Student: The target is a DUF6504 domain-containing protein from unclassified Austwickia, possibly just one domain: MRCMNEPIAVVLDEDVPVAFTWRGRSYVVREVLDHWRERRAWWRTALEAGDLVAEDLEERVWRVAASPGRALATGVYDLGRSRAWRLVRIAD

The starting nanobody, numbered sequentially along its chain: QVQLQESGGGLVQPGGSLRLSCAASGSTSGIILMGWYRQDPGKGRELVALIFSDGITYYAGSVKGRFTISRDNAKNTVYLEMSSLKPEDTAVYYCNAIQALGGGSFAEFWGQGTQVTVSS

Here is the predicted structure of the unmutated complex.
């Protein structure tokens, strides 16, 4: 998994990701593989120093199989939501 | 800036059909995703349909098989063909567009909305 921290737009259907945009391309979500909450542990040190509020440390992550446009091959993408959506990780 | 202009709403009987149009104008280069949403009074907007720049489409379950989204790239216009309309399709329908900007940013635009009323 490659770590990222890039803004994305995510389209939801009944609170489930169905599409997202990244680096000027649109991705179709083919399958939601998993979802969970992540604590951004390195932000904990900043929060203890008074730099962040607790809500900034919590991120809901969706692991999705998605493809750009009509491509048949899918990649695995971790889409994170805190205040905004961002691309967190890319597999392989 | 991108401006979205919707048209085609109106009053129709149950089982009837309507065609909504959304014309995009202004600085439309970089639009990568367009769609239709709808909103009942007192509720949030819900997704109806999406069309991707490469022509792939997505439909909410409640409209799948009855509605068709399409695009005319030459006119920068997106259409929603609505058939077999039901009273529960009554809503204000909004066009939405997502434009890719330089540096990985994006912008989101909404139309003014067009009323669709399905009633006898």
């Amino acid at each position: 998994m490659r770590c990222m921290n890039e803004p994305i737009a995510v389209v939801l259907d009944e609170d489930v990701p169905v599409a997202f945009t990244w680096r000027g391309r649109s991705y179709v979500v083919r399958e939601v593989l998993d979802h969970w909450r992540e604590r951004r542990a390195w932000w904990r040190t900043a929060l203890e120093a008074g730099d962040l509020v607790a809500e900034d440390l919590e991120e809901r992550v969706w692991r999705v199989a998605a493809s750009p446009g009509r491509a048949l091959a899918t990649g695995v993408y971790d889409l994170g939501r805190s205040r905004a959506w961002r691309l967190v990780r890319i597999a392989d | 800036q991108v401006q979205l202009q919707e048209s085609g709403g109106g009053l129709v009987q149950p089982g009837g059909s309507l065609r909504l149009s959304c014309a995009a104008s202004g600085s439309t280069s970089g639009i990568i995703l367009m769609g239709w949403y709808r909103q009942d009074p007192g509720k949030g907007r819900e997704l109806v349909a999406l069309i991707f720049s490469d022509g792939i489409t997505y439909y909410a379950g409640s409209v799948k098989g009855r509605f068709t989204i399409s695009r005319d790239n030459a006119k920068n216009t997106v259409y929603l063909e609505m058939s077999s309309l039901k009273p529960e399709d009554t809503a204000v329908y909004y066009c939405n567009a997502i434009q890719a900007l330089g540096g990985g940013s994006f912008a989101e635009f909404w139309g003014q909305g067009t009323q669709v009323t399905v009633s006898s």

Tutor: Every structure and binding outcome here is a prediction, with nothing measured.

Student: How does swapping the binder's Ile32 to Val and Ile98 to Arg affect the bound state?

Tutor: It is predicted to be stabilised, so this becomes the baseline. In CDR1, the smaller Val32 loosens its hold on target Thr21, which binder Phe106 now meets. In CDR3, Arg98 reaches beyond target Ala9 to brush Val10 and Val11. Neither swap can be credited alone.

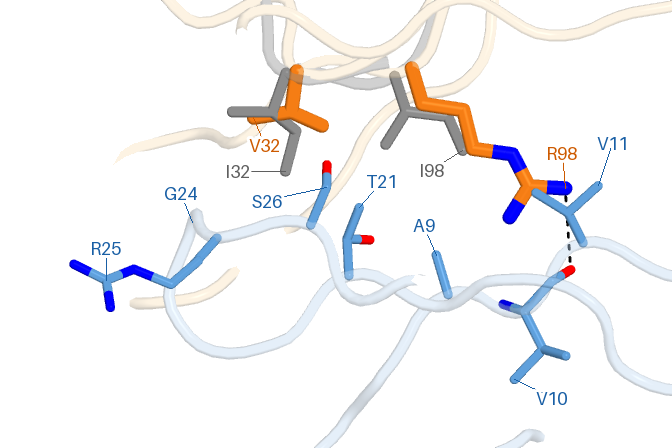
Ile32 to Val and Ile98 to Arg near target Ala9, Val10, Val11 and Thr21, with old side chains gray, new ones orange and target residues blue. Throughout, dashed lines are the polar contacts of just the one model drawn; a bond that most other predictions lack is treated as absent in the text.

Student: Are Ile56 to Met, Thr57 to Ile and Gly104 to Phe a gain or a loss?

Tutor: A predicted gain, and all carry forward. In CDR2, flexible Met56 keeps target Gly69 and trades Arg70 for Ser26 and Val28, while position 57 makes no lasting contact either way. In CDR3, Phe104 lays a ring against target Pro7, where glycine offered nothing.

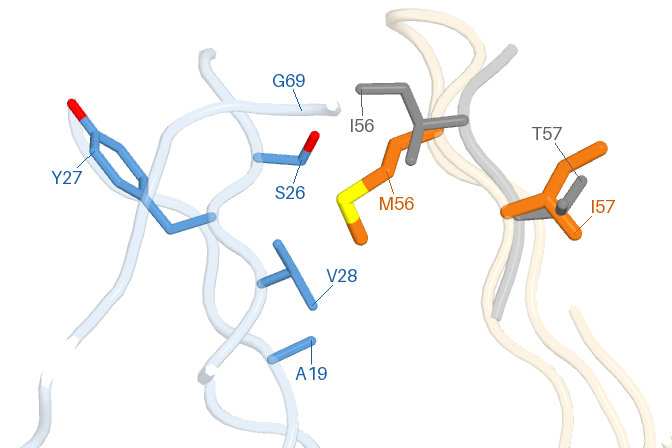
Ile56 to Met and Thr57 to Ile with target Ser26, Val28 and Gly69, the old binder overlaid on the new pose.

Student: Do Ser29 to Phe, Met56 to Val and Phe104 to Gly make a stronger or weaker candidate?

Tutor: Weaker, the predictions say. Val56 retains only target Gly69, and Gly104 hardly meets Pro7, so lost packing is the likely cost. CDR1 position 29 stays out of contact.

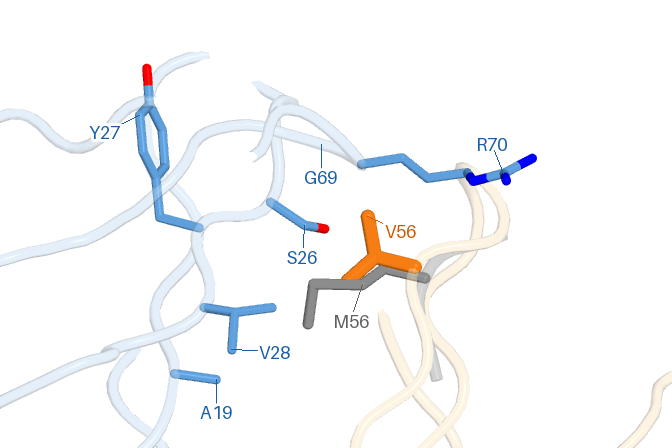
Met56 to Val near target Ser26, Val28 and Gly69.

Student: Does Leu101 to Ala improve complementarity?

Tutor: Predicted binding improves greatly, giving a new baseline. Neither side chain has a steady target contact, so contacts don't explain it. Perhaps alanine lets CDR3 settle differently.

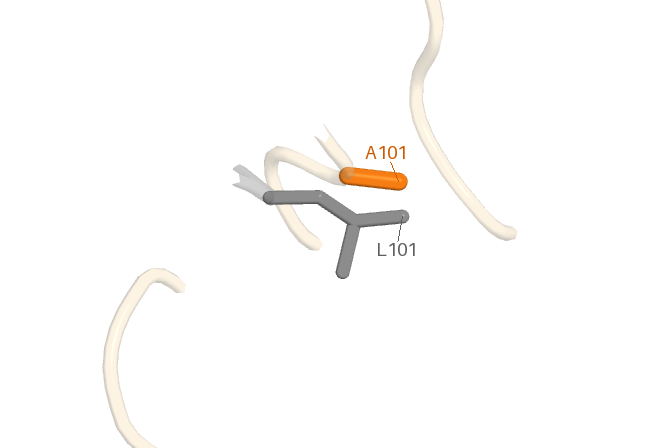
Leu101 to Ala, with no target residue close enough to draw.

Student: With Leu33 to Phe, Tyr58 to Gln and Phe104 to Tyr, is the binder stronger than the baseline?

Tutor: No, it is predicted to be far weaker, with no reliable placement on the target. In the baseline, CDR1's Leu33 grazes target Val11, CDR2's Tyr58 hydrogen-bonds to Asp13 and rests on Val18, and Phe104 sits against Asn5, Glu6, Pro7 and Arg86. Which change matters is unclear.

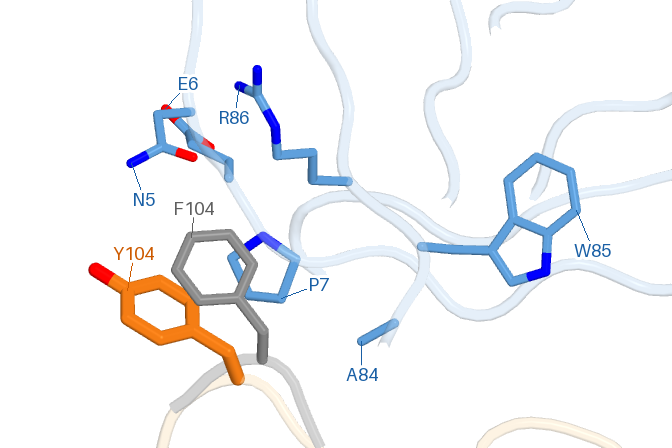
Phe104 to Tyr near target Asn5, Glu6, Pro7 and Arg86.

Student: What do Arg98 to Glu, Ala101 to Val and Phe104 to Gly do to the bound state?

Tutor: They strongly destabilise the modelled complex. Arg98 hydrogen-bonds to the backbone of target Val10; Glu98, which cannot normally donate such a bond, only skims Ala9. Gly104 gives up the ring's packing, and Val101 remains out of contact. Framework Leu47 gains target Val11, apparently too little compensation.

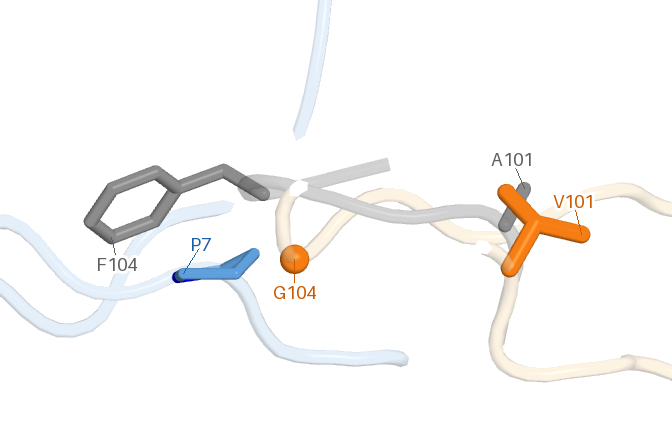
Phe104 to Gly and Ala101 to Val with target Pro7, the old binder overlaid on the new pose.

Student: Are Val32 to Thr, Tyr58 to Trp and Phe104 to Tyr a gain or a loss?

Tutor: A large predicted loss. Polar Thr32 leaves target Thr21, and Trp58 keeps Val18 but loses the Asp13 bond that tyrosine's hydroxyl can supply. Tyr104 holds Pro7 but trades its other partners for Arg23. The binder shifts, separating its Phe52 from target Val11 and Thr21 and breaking a bond between its Asp54 and target Ser26.

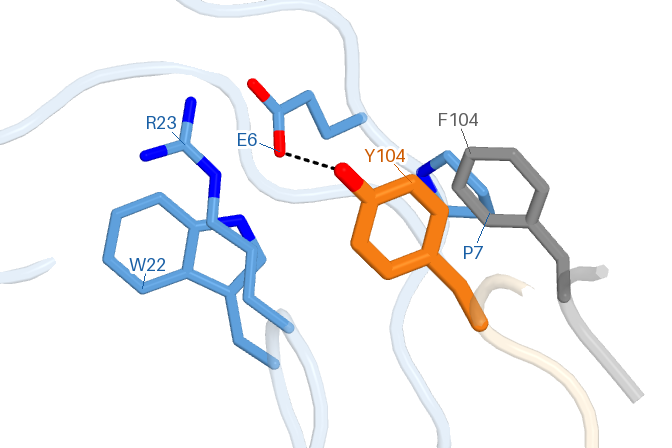
Phe104 to Tyr near target Pro7 and Arg23, the old binder overlaid on the new pose.

Student: What sort of candidate comes from Leu33 to Gln, Phe104 to Met and Phe106 to Trp?

Tutor: A much weaker one, by prediction. Gln33 only grazes target Val11 and Thr21. Met104 abandons the Pro7 patch for Arg23, while Trp106 keeps Ala9 but loses Pro7 and Ile8, suggesting that shape matters beyond hydrophobicity. Binder Phe52 again loses Val11 and Thr21, and Asp54 trades its bond to the Ser26 backbone for a backbone bond with Arg70.

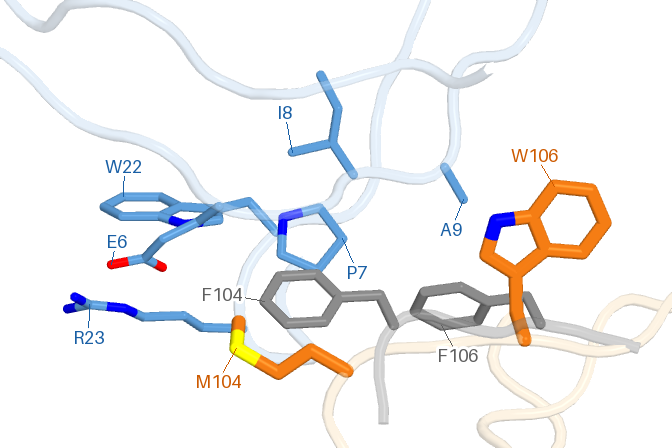
Phe104 to Met and Phe106 to Trp near target Pro7, Ile8, Ala9 and Arg23, the old binder overlaid on the new pose.

Student: Do Thr28 to Ile and Leu33 to Asn improve the fit?

Tutor: No, computed binding worsens sharply. CDR1 position 28 makes no steady contact either way, and Asn33 loses leucine's light touch on target Val11. The pose moves: binder Leu50 and Phe52 leave Val11, and binder Glu46 approaches target Glu14, a potentially repulsive pairing.

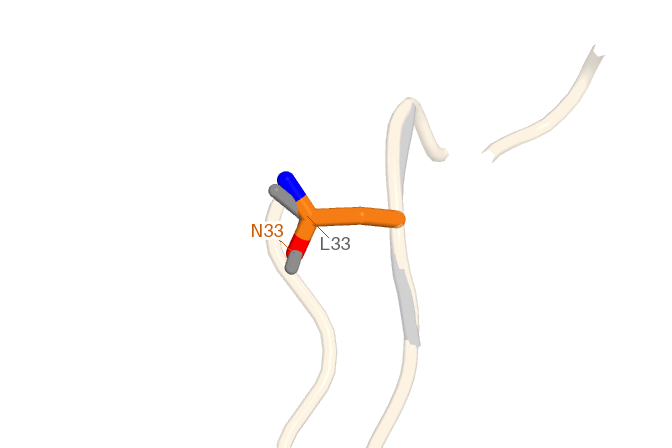
Leu33 to Asn, the old binder overlaid on the new pose, with no target residue close enough to draw.

Student: Do Thr28 to Ile, Leu33 to Asn and Glu108 to Asp together beat the baseline?

Tutor: Yes, predicted binding is stronger, and all three are kept. Asn33 grazes target Val11, while positions 28 and 108 stay out of contact. Binder Phe52, Met56 and Phe106 actually lose Thr21, Gly69 and Pro7, respectively. Only Asp108, in CDR3, separates this from the previous round, but contacts don't explain its effect.

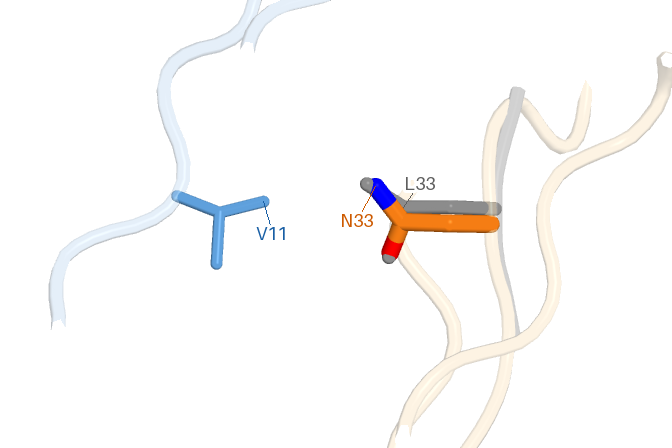
Leu33 to Asn beside target Val11.

Student: How does the bound state respond to Arg98 to Gly, Phe104 to Ser and Phe106 to Leu?

Tutor: It is heavily destabilised in the prediction, and no dependable pose emerges. The swaps remove the arginine bonding to target Val10 and both rings covering the stretch from Asn5 to Ala9, probably stripping CDR3 of its grip.

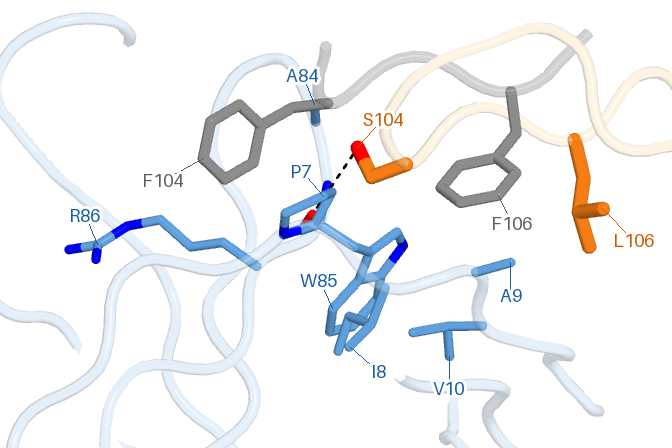
Phe104 to Ser and Phe106 to Leu near target Pro7, Ile8, Ala9 and Arg86.

Student: Are Val32 to Ile, Met56 to Val and Gly103 to Pro a gain or a loss?

Tutor: A large computed loss. Ile32 keeps target Thr21, Val56 exchanges Val28 for Gly69, and Pro103 skims Pro7 as glycine did. Binder Phe104 trades Asn5 for Ala84. These modest changes hardly explain the drop, though proline may constrain CDR3 awkwardly.

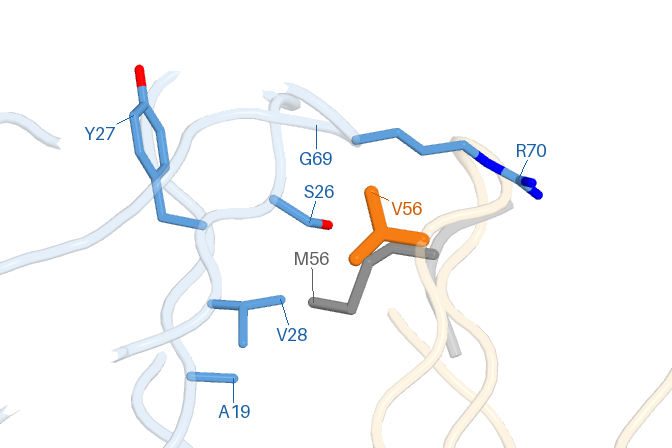
Met56 to Val near target Ser26, Val28 and Gly69.

Student: Do Phe52 to Gly, Gly55 to Glu and Phe106 to Gly make a stronger or weaker candidate?

Tutor: Far weaker, as modelled. Losing the rings removes position 52's packing against target Val11 and Ser26, and position 106's against Ile8 and Ala9. Glu55 scarcely reaches target Arg70, despite their opposite charges. The binder repositions, and its Asp54 loses both hydrogen bonds to Ser26.

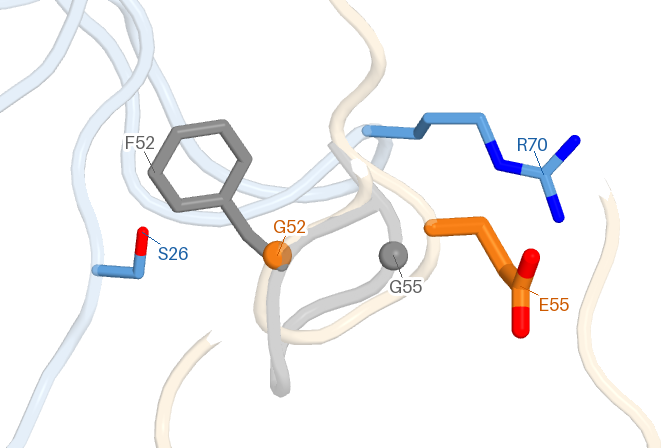
Phe52 to Gly and Gly55 to Glu near target Ser26 and Arg70, the old binder overlaid on the new pose.

Student: Do Leu50 to Ile and Asp54 to Glu, both in CDR2, improve complementarity?

Tutor: No, expected binding falls steeply. Ile50 still meets target Val11, and Glu54 preserves both bonds to Ser26. However, binder Phe104 loses Asn5, Glu6 and Arg86, so a small change here may unseat a distant loop.

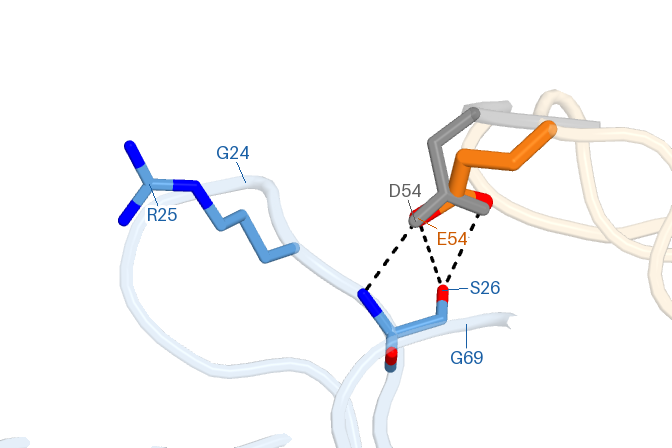
Asp54 to Glu near target Arg25 and Ser26.

Student: Is Phe104 to Gly alone stronger than the baseline?

Tutor: No, it is predicted to be weaker. Packing against target Asn5, Glu6, Pro7 and Arg86 dwindles to a light touch on Pro7, although binder Met56 gains Tyr27. This isolates the phenylalanine's contribution.

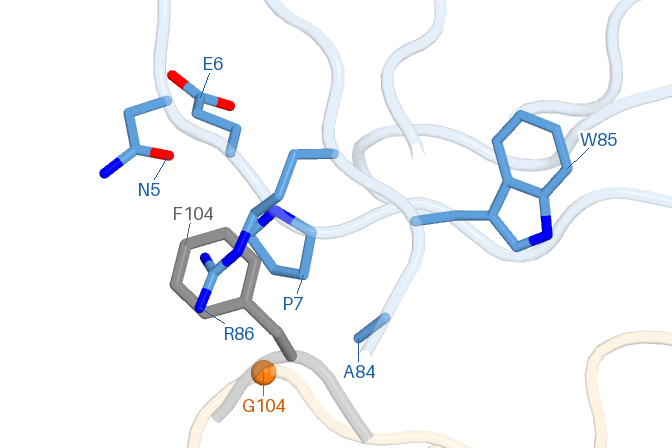
Phe104 to Gly near target Asn5, Glu6, Pro7 and Arg86.

Student: How does Leu50 to Ile alone affect the bound state?

Tutor: Its predicted stability is about the same, so the baseline stays. Isoleucine meets target Val11 more lightly, at no evident cost. That points to Glu54, alone or combined with Ile50, as the cause of that pair's loss.

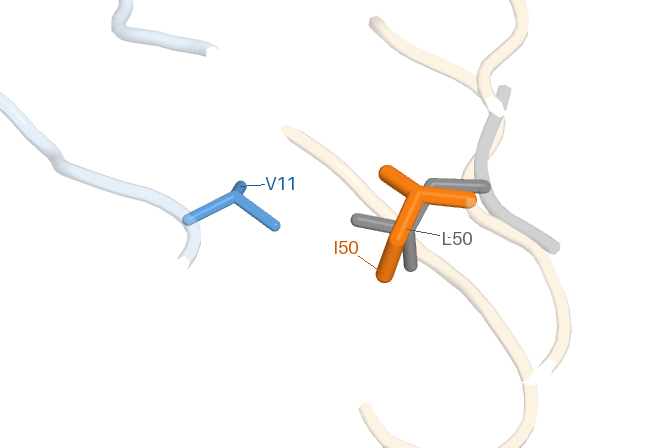
Leu50 to Ile beside target Val11.

Student: Which design is best overall?

Tutor: The one carrying Ile28, Val32, Asn33, Met56, Ile57, Arg98, Ala101, Phe104 and Asp108, predicted to bind far better than the start, with a confidently modelled interface: QVQLQESGGGLVQPGGSLRLSCAASGSISGIVNMGWYRQDPGKGRELVALIFSDGMIYYAGSVKGRFTISRDNAKNTVYLEMSSLKPEDTAVYYCNARQAAGGFSFADFWGQGTQVTVSS

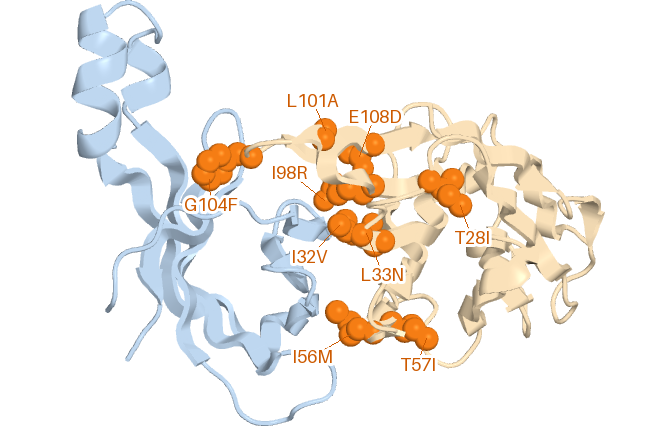
The final complex, with the target pale blue, the binder pale orange and side chains that differ from the start as orange spheres.

Student: What does this target want from a binder?

Tutor: In CDR3, the predictions favor Phe104 against target Pro7 and its neighbours, Phe106 on Ile8 and Ala9, and Arg98 bonding to the Val10 backbone. In CDR2, they favor leucine or isoleucine at 50 beside Val11, Phe52 over Val11 and Ser26, short Asp54 bonding to Ser26, Met56 reaching Val28, and Tyr58 joining Asp13 and Val18. Binder Val32 and Leu47 add packing on Thr21 and Asp13. Away from the target, they favor alanine at 101 and, alongside Ile28 and Asn33, aspartate at 108.

They disfavor removing the ring at 104 and, less certainly because those swaps came in groups, replacing the other rings or Arg98, shortening Met56 or lengthening Asp54.